# Fitting an antibody Fv to a bacterial thioesterase

Target thioesterase: MFTQTMIAGWGDMDFNSHMRNTAYLDKSADSRMLFFAAHGFSAQEFARRRIGPVVRKDEVDYFREVNLLETIEVGLSLAGLSEDGSRFRLCNEFTRADGKPSARVISTGGWLDLAARKLIVPPEALLAAMRLLPRTDDFVALPSSV

Starting Fv: VH: QVQLQESGPGLVKPSETLSLTCTVSGFSISFAVWHWVRQAPGKGLEWLGVIDYQGETLYNTPFTSRLTISVDTSKNQFSLKLSSVTAADTAVYYCARYETHAFQHWGQGTLVTVSS VL: EIVLTQSPDFQSVTPKEKVTITCRASQSVDMVLHWYQQKPDQSPKLLIKHASELESGIPSRFSGSGSGTDFTLTINSLEAEDAATYYCQQLKSTPYTFGQGTKLEIK

This is the structural model for those sequences.
Amino acid sequence: MFTQTMIAGWGDMDFNSHMRNTAYLDKSADSRMLFFAAHGFSAQEFARRRIGPVVRKDEVDYFREVNLLETIEVGLSLAGLSEDGSRFRLCNEFTRADGKPSARVISTGGWLDLAARKLIVPPEALLAAMRLLPRTDDFVALPSSV
Amino acid sequence: QVQLQESGPGLVKPSETLSLTCTVSGFSISFAVWHWVRQAPGKGLEWLGVIDYQGETLYNTPFTSRLTISVDTSKNQFSLKLSSVTAADTAVYYCARYETHAFQHWGQGTLVTVSS
Amino acid sequence: EIVLTQSPDFQSVTPKEKVTITCRASQSVDMVLHWYQQKPDQSPKLLIKHASELESGIPSRFSGSGSGTDFTLTINSLEAEDAATYYCQQLKSTPYTFGQGTKLEIK
């Protein structure tokens, strides 16, 4: 399983000093971009190729709050993929320092050619990296978007 | 295999800055949070601070004015600087990785002596 | 700051005896309490996490129990290689803290 550890910092908090809803989305995006970078697709490489991920829908389940300065584990897994990789569902699971779940984020999206402004099939190396992710129990095969 | 290795000068003069680097191999530094812990000769373990991939840091209270932890992802390293040192800062310094809720991987430690 | 107080500070022990080490927290750390073993001139080694979860590769003679403020590390049948200093650690609340250590020596 691809897992990353993060600190819930001051900028992540709501008024009650609990991690705010939007911070889960921000950290999910960071987790995904770090995974892509580890497989040759840094933000610079995405910019050079003029391609990028686009998210159409975020689904979040909140289970337990995360306190200020708590260390959290952020897992990344594959909840869906089309055969050609043009459509994905990425799942991030957030685990508290006590080992209990905090939230589950599922993002459905695809890949955009930023120059042509159209949906594409991702580069073969990027699709291969996506297939290295563990699958969720509720994984679904998706139809192509192209 | 994940490995952590501390490096830096073993002798530092009083009032100067102690500077150490932890080099991480077999694992990307961006995927974990990284700790510094020290142990004075014959004494127990003392947590110093932690840093994450964004450079978010947290320091133990006595060190907040003297301690800087930083990360260099391009070199897969994180570092410690402790200013205005005294003999009380003589210790073995460890870097450690937080993994699965505890400190799973530790460097072998490096002794830093503060002496004239 | 959460102070962890271990007992005893030192114990001279005979092989095959049962050894019990306690750790008391100045305020609740729930189950976020970990145990480490440190042999002379070595780095600490994780034994138990979350009070009672035995780390992979650690002999089953080691066990942990407790929650809240009172925790125990037990070595059910001491072996010579268990001569070391043992530390509890809390990761519930910053600043993170260790107990002062318990040194076990073989008679």

The site centres on the target strand running from Thr3 to Ile7, flanked by helical Asp30 and Leu34 and by strand residues Leu69, Thr71 and Glu73. The heavy chain covers these, while the light chain meets the target loop at Ala97 and Asp98. Numbering is sequential along each chain.

All structures and outcomes here are model predictions, untested by experiment. Each design is built on and compared with the template, the best sequence so far.

## CDR-H2 and CDR-H1 along the strand

Q: What does heavy E56I, in CDR-H2, do?

A: It is expected to enhance affinity greatly, and becomes the template. Glutamate lies against target Ile7 and Gly9; isoleucine keeps only Ile7, but probably suits that nonpolar side chain better than a charge does. Heavy Gln54 also gains a hydrogen bond to the Ile7 backbone.

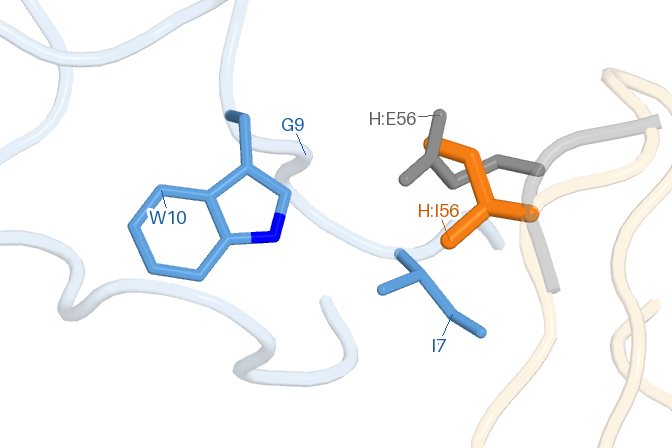
Heavy E56I, with the old side chain gray, the new one orange, and target Ile7, Gly9 and Trp10 blue. Only one of the repeated predictions is pictured each time, with dashes for its possible hydrogen bonds; only those that persist from model to model count as bonds in the text.

Q: How does heavy F31M, in CDR-H1, fare?

A: The replacement is predicted to be harmless, and the template stays. Methionine gives up target Ala38 but keeps Phe2, Gln4, Leu34 and the backbone-to-backbone hydrogen bond with Thr5.

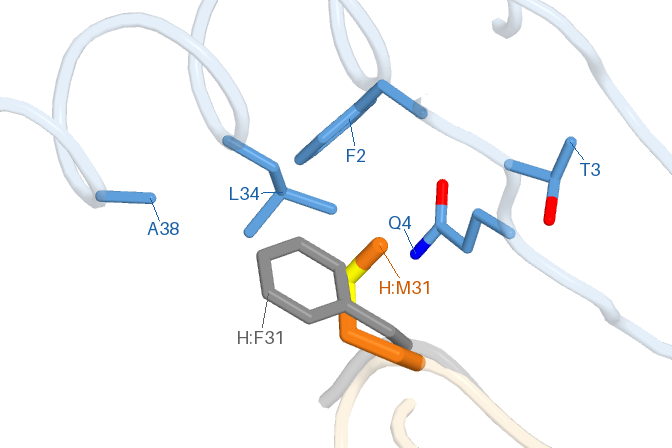
Heavy F31M beside target Phe2, Gln4, Leu34 and Ala38.

Q: And heavy F31L?

A: Expected affinity is about the same, so Phe31 remains. Leucine makes the same contacts as methionine, suggesting that an aromatic ring is dispensable here.

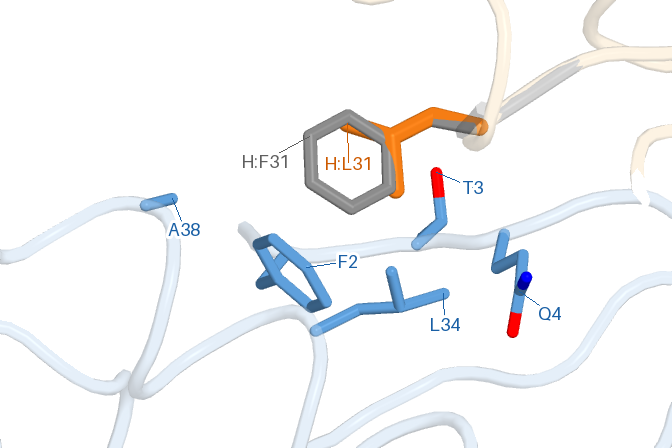
Heavy F31L beside target Phe2, Gln4, Leu34 and Ala38.

Q: What about the neighbouring heavy S30V?

A: It is predicted to be tolerated, without being kept. The hydrogen bond to target Gln4 uses the binder's backbone and survives. Valine adds contact with target Leu34, while heavy Val33 loses target Thr71.

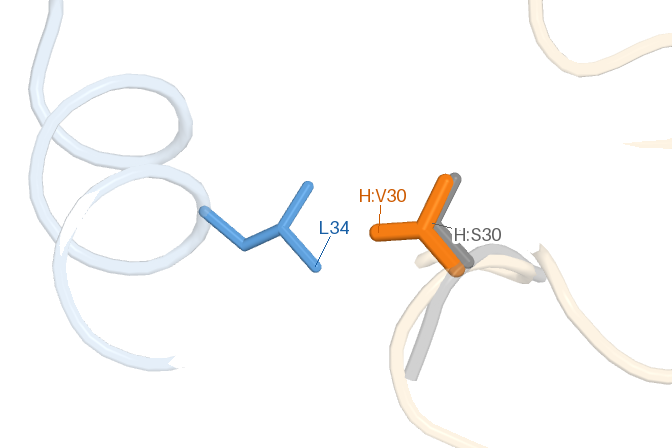
Heavy S30V near target Leu34.

Q: What follows from heavy F31V?

A: This design is less likely to bind, by the model. Valine retains target Gln4 but loses Phe2, Leu34, Ala38 and the Thr5 bond, and heavy Ser30 no longer bonds to Gln4. A short side chain branching near the backbone probably cannot span this patch.

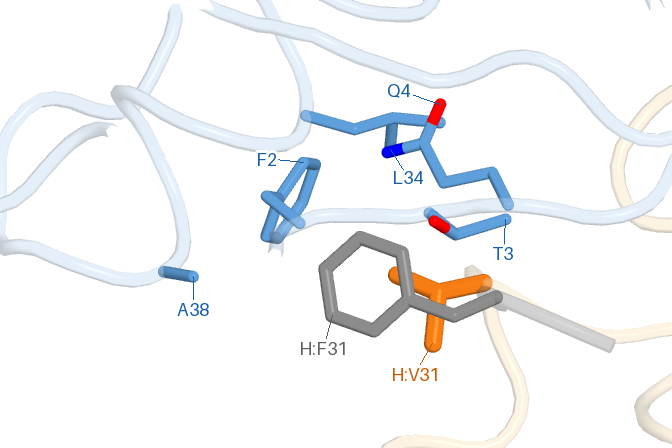
Heavy F31V with target Phe2, Gln4, Leu34 and Ala38.

## CDR-H1 and CDR-H3

Q: How does heavy F31R/H101F, which alters both loops, compare?

A: The pair is predicted to be advantageous and becomes the template. Arg31 keeps target Phe2, Leu34 and the Thr5 bond, trading Gln4 and Ala38 for a hydrogen bond to the Thr3 backbone. Phe101 keeps target Thr95 and Gly99 and adds Ala97, giving up Glu73 and histidine's bond to the Arg96 backbone. Neither replacement can be credited alone.

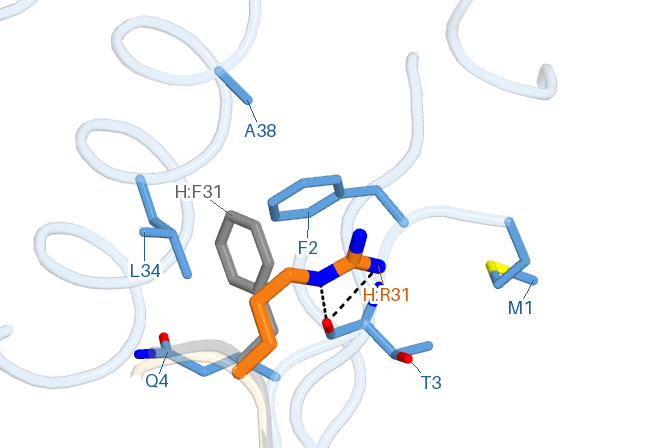
Heavy F31R with target Phe2, Thr3, Gln4 and Leu34.

Q: What happens with heavy R31Y?

A: It is expected to reduce affinity. Tyrosine preserves the contacts with target Phe2, Leu34 and Thr5, but bonds to the backbone of Leu34 instead of Thr3. Arginine's flexible reach toward the strand may be the better fit.

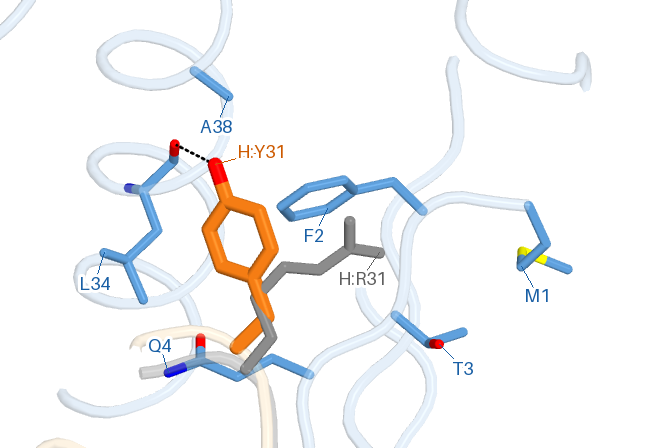
Heavy R31Y with target Phe2, Thr3 and Leu34.

Q: What does heavy Q104N, in CDR-H3, do?

A: It is predicted to be helpful and joins the template. Neither amide steadily touches the target. Elsewhere, heavy Ser30 gains target Leu34 and heavy Leu58 gains target Ile7, while heavy Glu99 approaches the like-charged target Glu73. These mixed shifts do not clearly explain the gain.

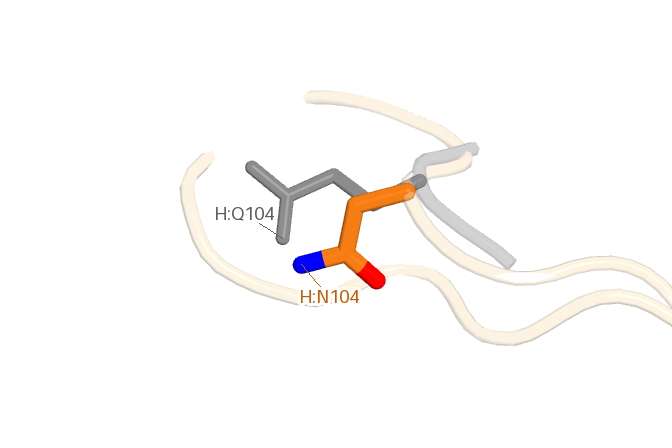
Heavy Q104N, with no target residue close enough to draw.

## The centre of the site, around target Thr5 and Ile7

Q: How does heavy D52W, in CDR-H2, fare?

A: By the model, it is far less likely to bind. Aspartate rests against target Ile7 and hydrogen-bonds to its backbone. With tryptophan the Fv cannot be placed reliably, perhaps because the large ring has no room there.

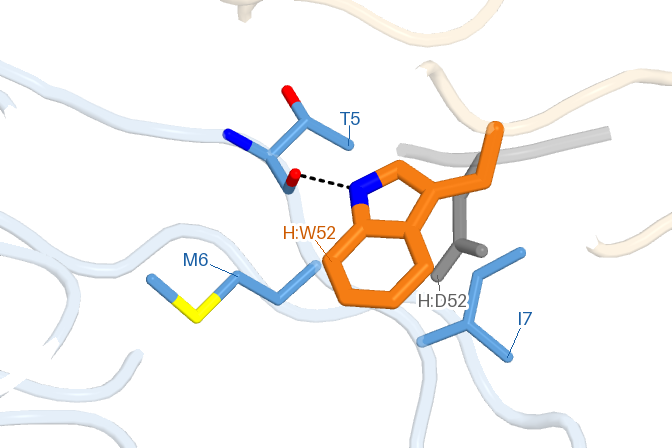
Heavy D52W with target Thr5, Met6 and Ile7.

Q: What is the effect of heavy I56S?

A: It is predicted to be very harmful. Serine only grazes target Ile7, and heavy Gln54 exchanges its bond to that residue's backbone for one to target Asp30. Lacking a charge is apparently not enough at position 56; nonpolar surface seems to matter.

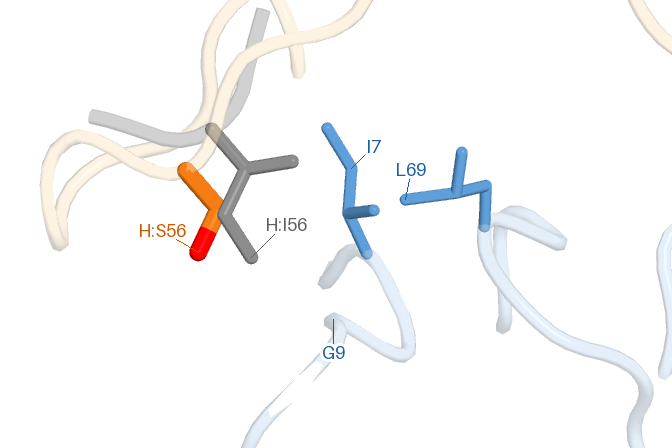
Heavy I56S with target Ile7, Gly9 and Leu69.

Q: What about heavy I51F/Y98S, in CDR-H2 and CDR-H3?

A: The pair is expected to reduce affinity sharply, and no dependable binding arrangement emerges. In the template, Ile51 hardly reaches target Ile7, whereas Tyr98 covers target Thr5 and Thr71. Added bulk at 51, the missing ring at 98, or both could be responsible.

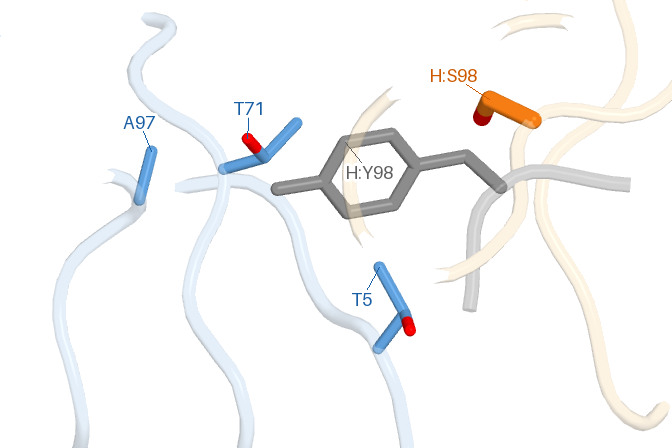
Heavy Y98S with target Thr5, Thr71 and Ala97.

Q: How does heavy A32L, in CDR-H1, compare?

A: It is predicted to be severely damaging. Leucine presses on target Thr5, which alanine only brushes, but heavy Asp52 loses its bond to target Ile7, and heavy Ser30 and Arg31 leave target Leu34. The extra bulk probably displaces its neighbours.

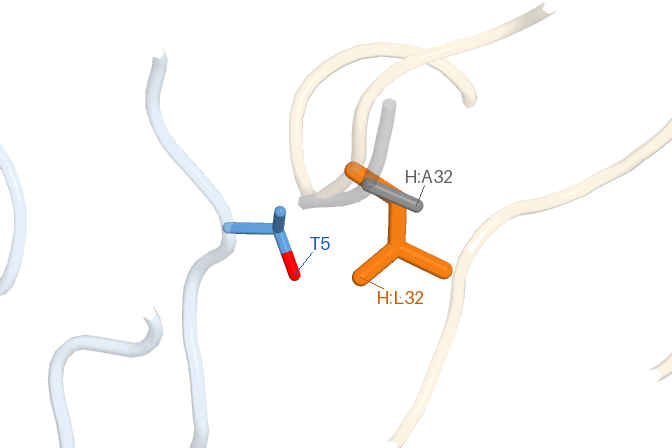
Heavy A32L beside target Thr5.

Q: And heavy I56V?

A: Valine is predicted to be tolerated, though Ile56 stays. It still meets target Ile7, which apparently suffices even as heavy Gln54 loses its bonds to target Ile7 and Lys27.

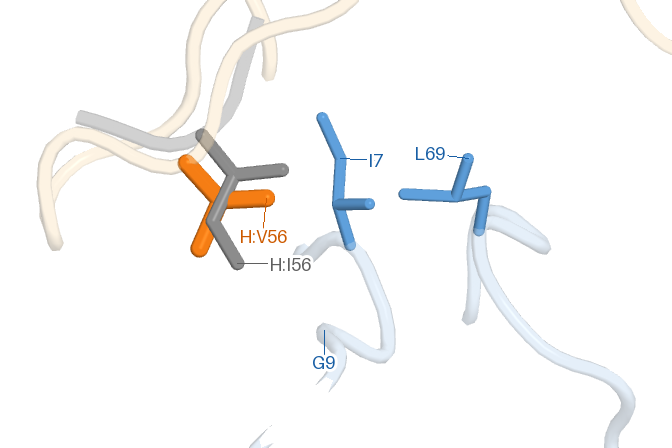
Heavy I56V with target Ile7, Gly9 and Leu69.

## Across the heavy-chain loops

Q: What does heavy F101W, in CDR-H3, do?

A: Binding becomes less likely, by the model. Tryptophan keeps target Thr95 and Ala97, adds Glu73 and Arg96, and loses Gly99. The larger ring may sit less comfortably against this target loop.

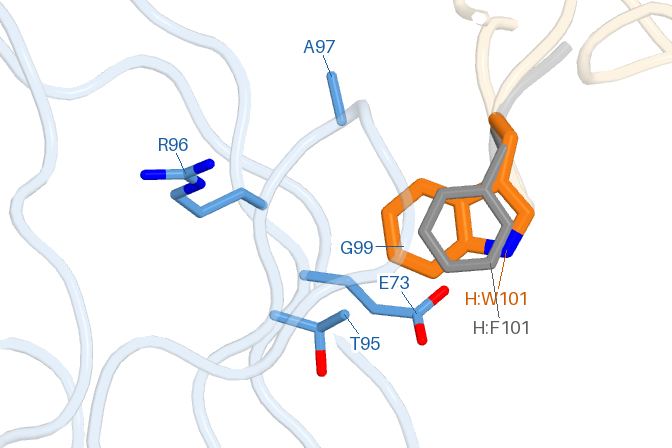
Heavy F101W with target Glu73, Thr95, Arg96, Ala97 and Gly99.

Q: What follows from heavy S30V/V33A, in CDR-H1?

A: This design is predicted to be harmful. Val30 keeps target Leu34 but loses the Gln4 bond, while Ala33 keeps target Thr5 but no longer reaches Met6 or Ile7. Since S30V was tolerated on an earlier template, V33A is the likelier cause, though it is not tried alone.

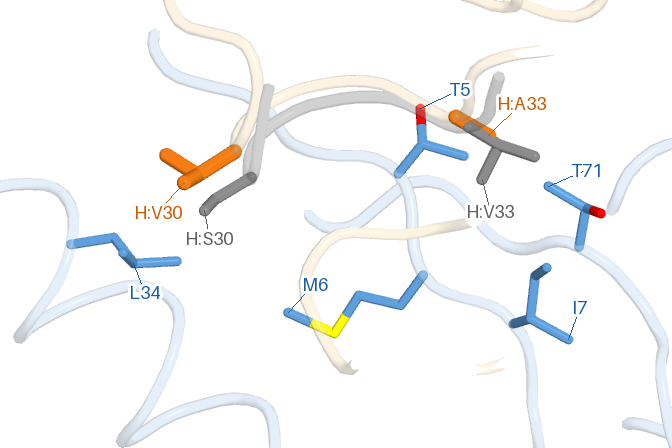
Heavy S30V/V33A with target Thr5, Met6, Ile7 and Leu34.

Q: How does heavy R31M/D52Y fare?

A: A large drop in affinity is expected. The model finds no convincing complex, leaving Arg31's bond to target Thr3 and Asp52's to target Ile7 without known substitutes. Methionine's earlier tolerance and the D52W result point toward bulk at 52, without isolating it.

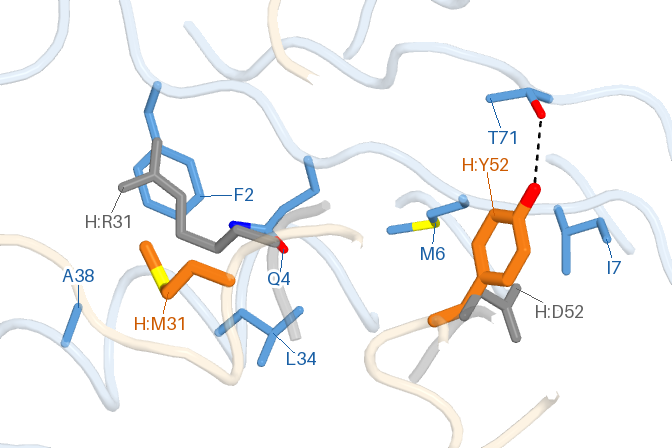
Heavy R31M/D52Y with target Phe2, Met6, Ile7 and Leu34.

Q: What happens with heavy R31V/Q54D?

A: It is far less likely to bind, by the model, and its placement is uncertain. Valine probably lacks arginine's reach to target Phe2 and Leu34. Gln54 bonds to target Lys27 and the Ile7 backbone, whereas aspartate is shorter and its side chain cannot donate a hydrogen bond. Either replacement could contribute.

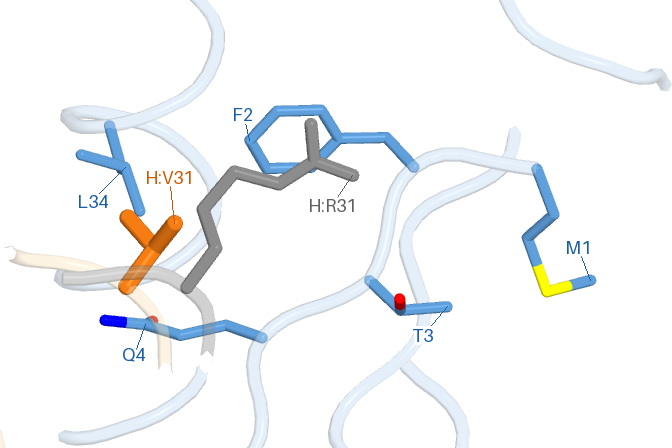
Heavy R31V laid onto the earlier design's pose, with target Phe2, Thr3, Gln4 and Leu34.

## The whole interface

The best design overall carries heavy F31R/E56I/H101F/Q104N and is far more likely to bind than the start, by the model, with a confidently predicted interface.

Its sequence: VH: QVQLQESGPGLVKPSETLSLTCTVSGFSISRAVWHWVRQAPGKGLEWLGVIDYQGITLYNTPFTSRLTISVDTSKNQFSLKLSSVTAADTAVYYCARYETFAFNHWGQGTLVTVSS VL: EIVLTQSPDFQSVTPKEKVTITCRASQSVDMVLHWYQQKPDQSPKLLIKHASELESGIPSRFSGSGSGTDFTLTINSLEAEDAATYYCQQLKSTPYTFGQGTKLEIK

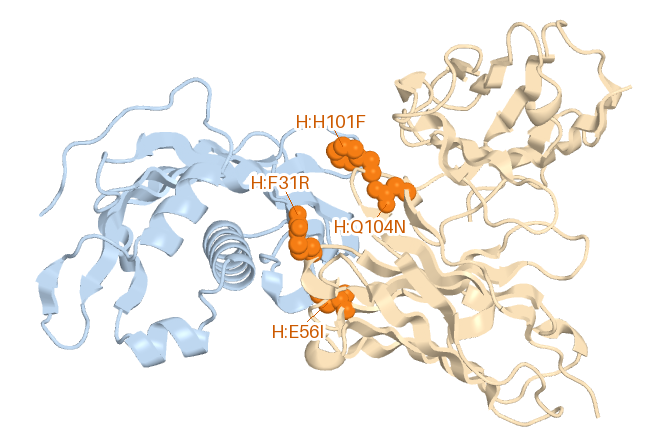
The final complex, with the target pale blue, the binder pale orange, and side chains that differ from the start as orange spheres.

The predictions favor a binder that hydrogen-bonds to the backbone of target Thr3, Thr5 and Ile7 while covering nearby nonpolar side chains. The clearest preference is for isoleucine or valine at heavy 56, against target Ile7. Heavy 31 needs enough reach for target Phe2 and Leu34, and arginine there does best in combination with heavy Phe101. Asparagine is favored at heavy 104, apparently indirectly.

They also favor keeping heavy Ala32 small and heavy Asp52 compact and polar. Heavy Val33, Gln54 and Tyr98 seem worth retaining, though that evidence comes from paired replacements. On the heavy chain, they argue against glutamate or serine at 56, valine or tyrosine at 31, tryptophan at 101, and added bulk at 32 or 52.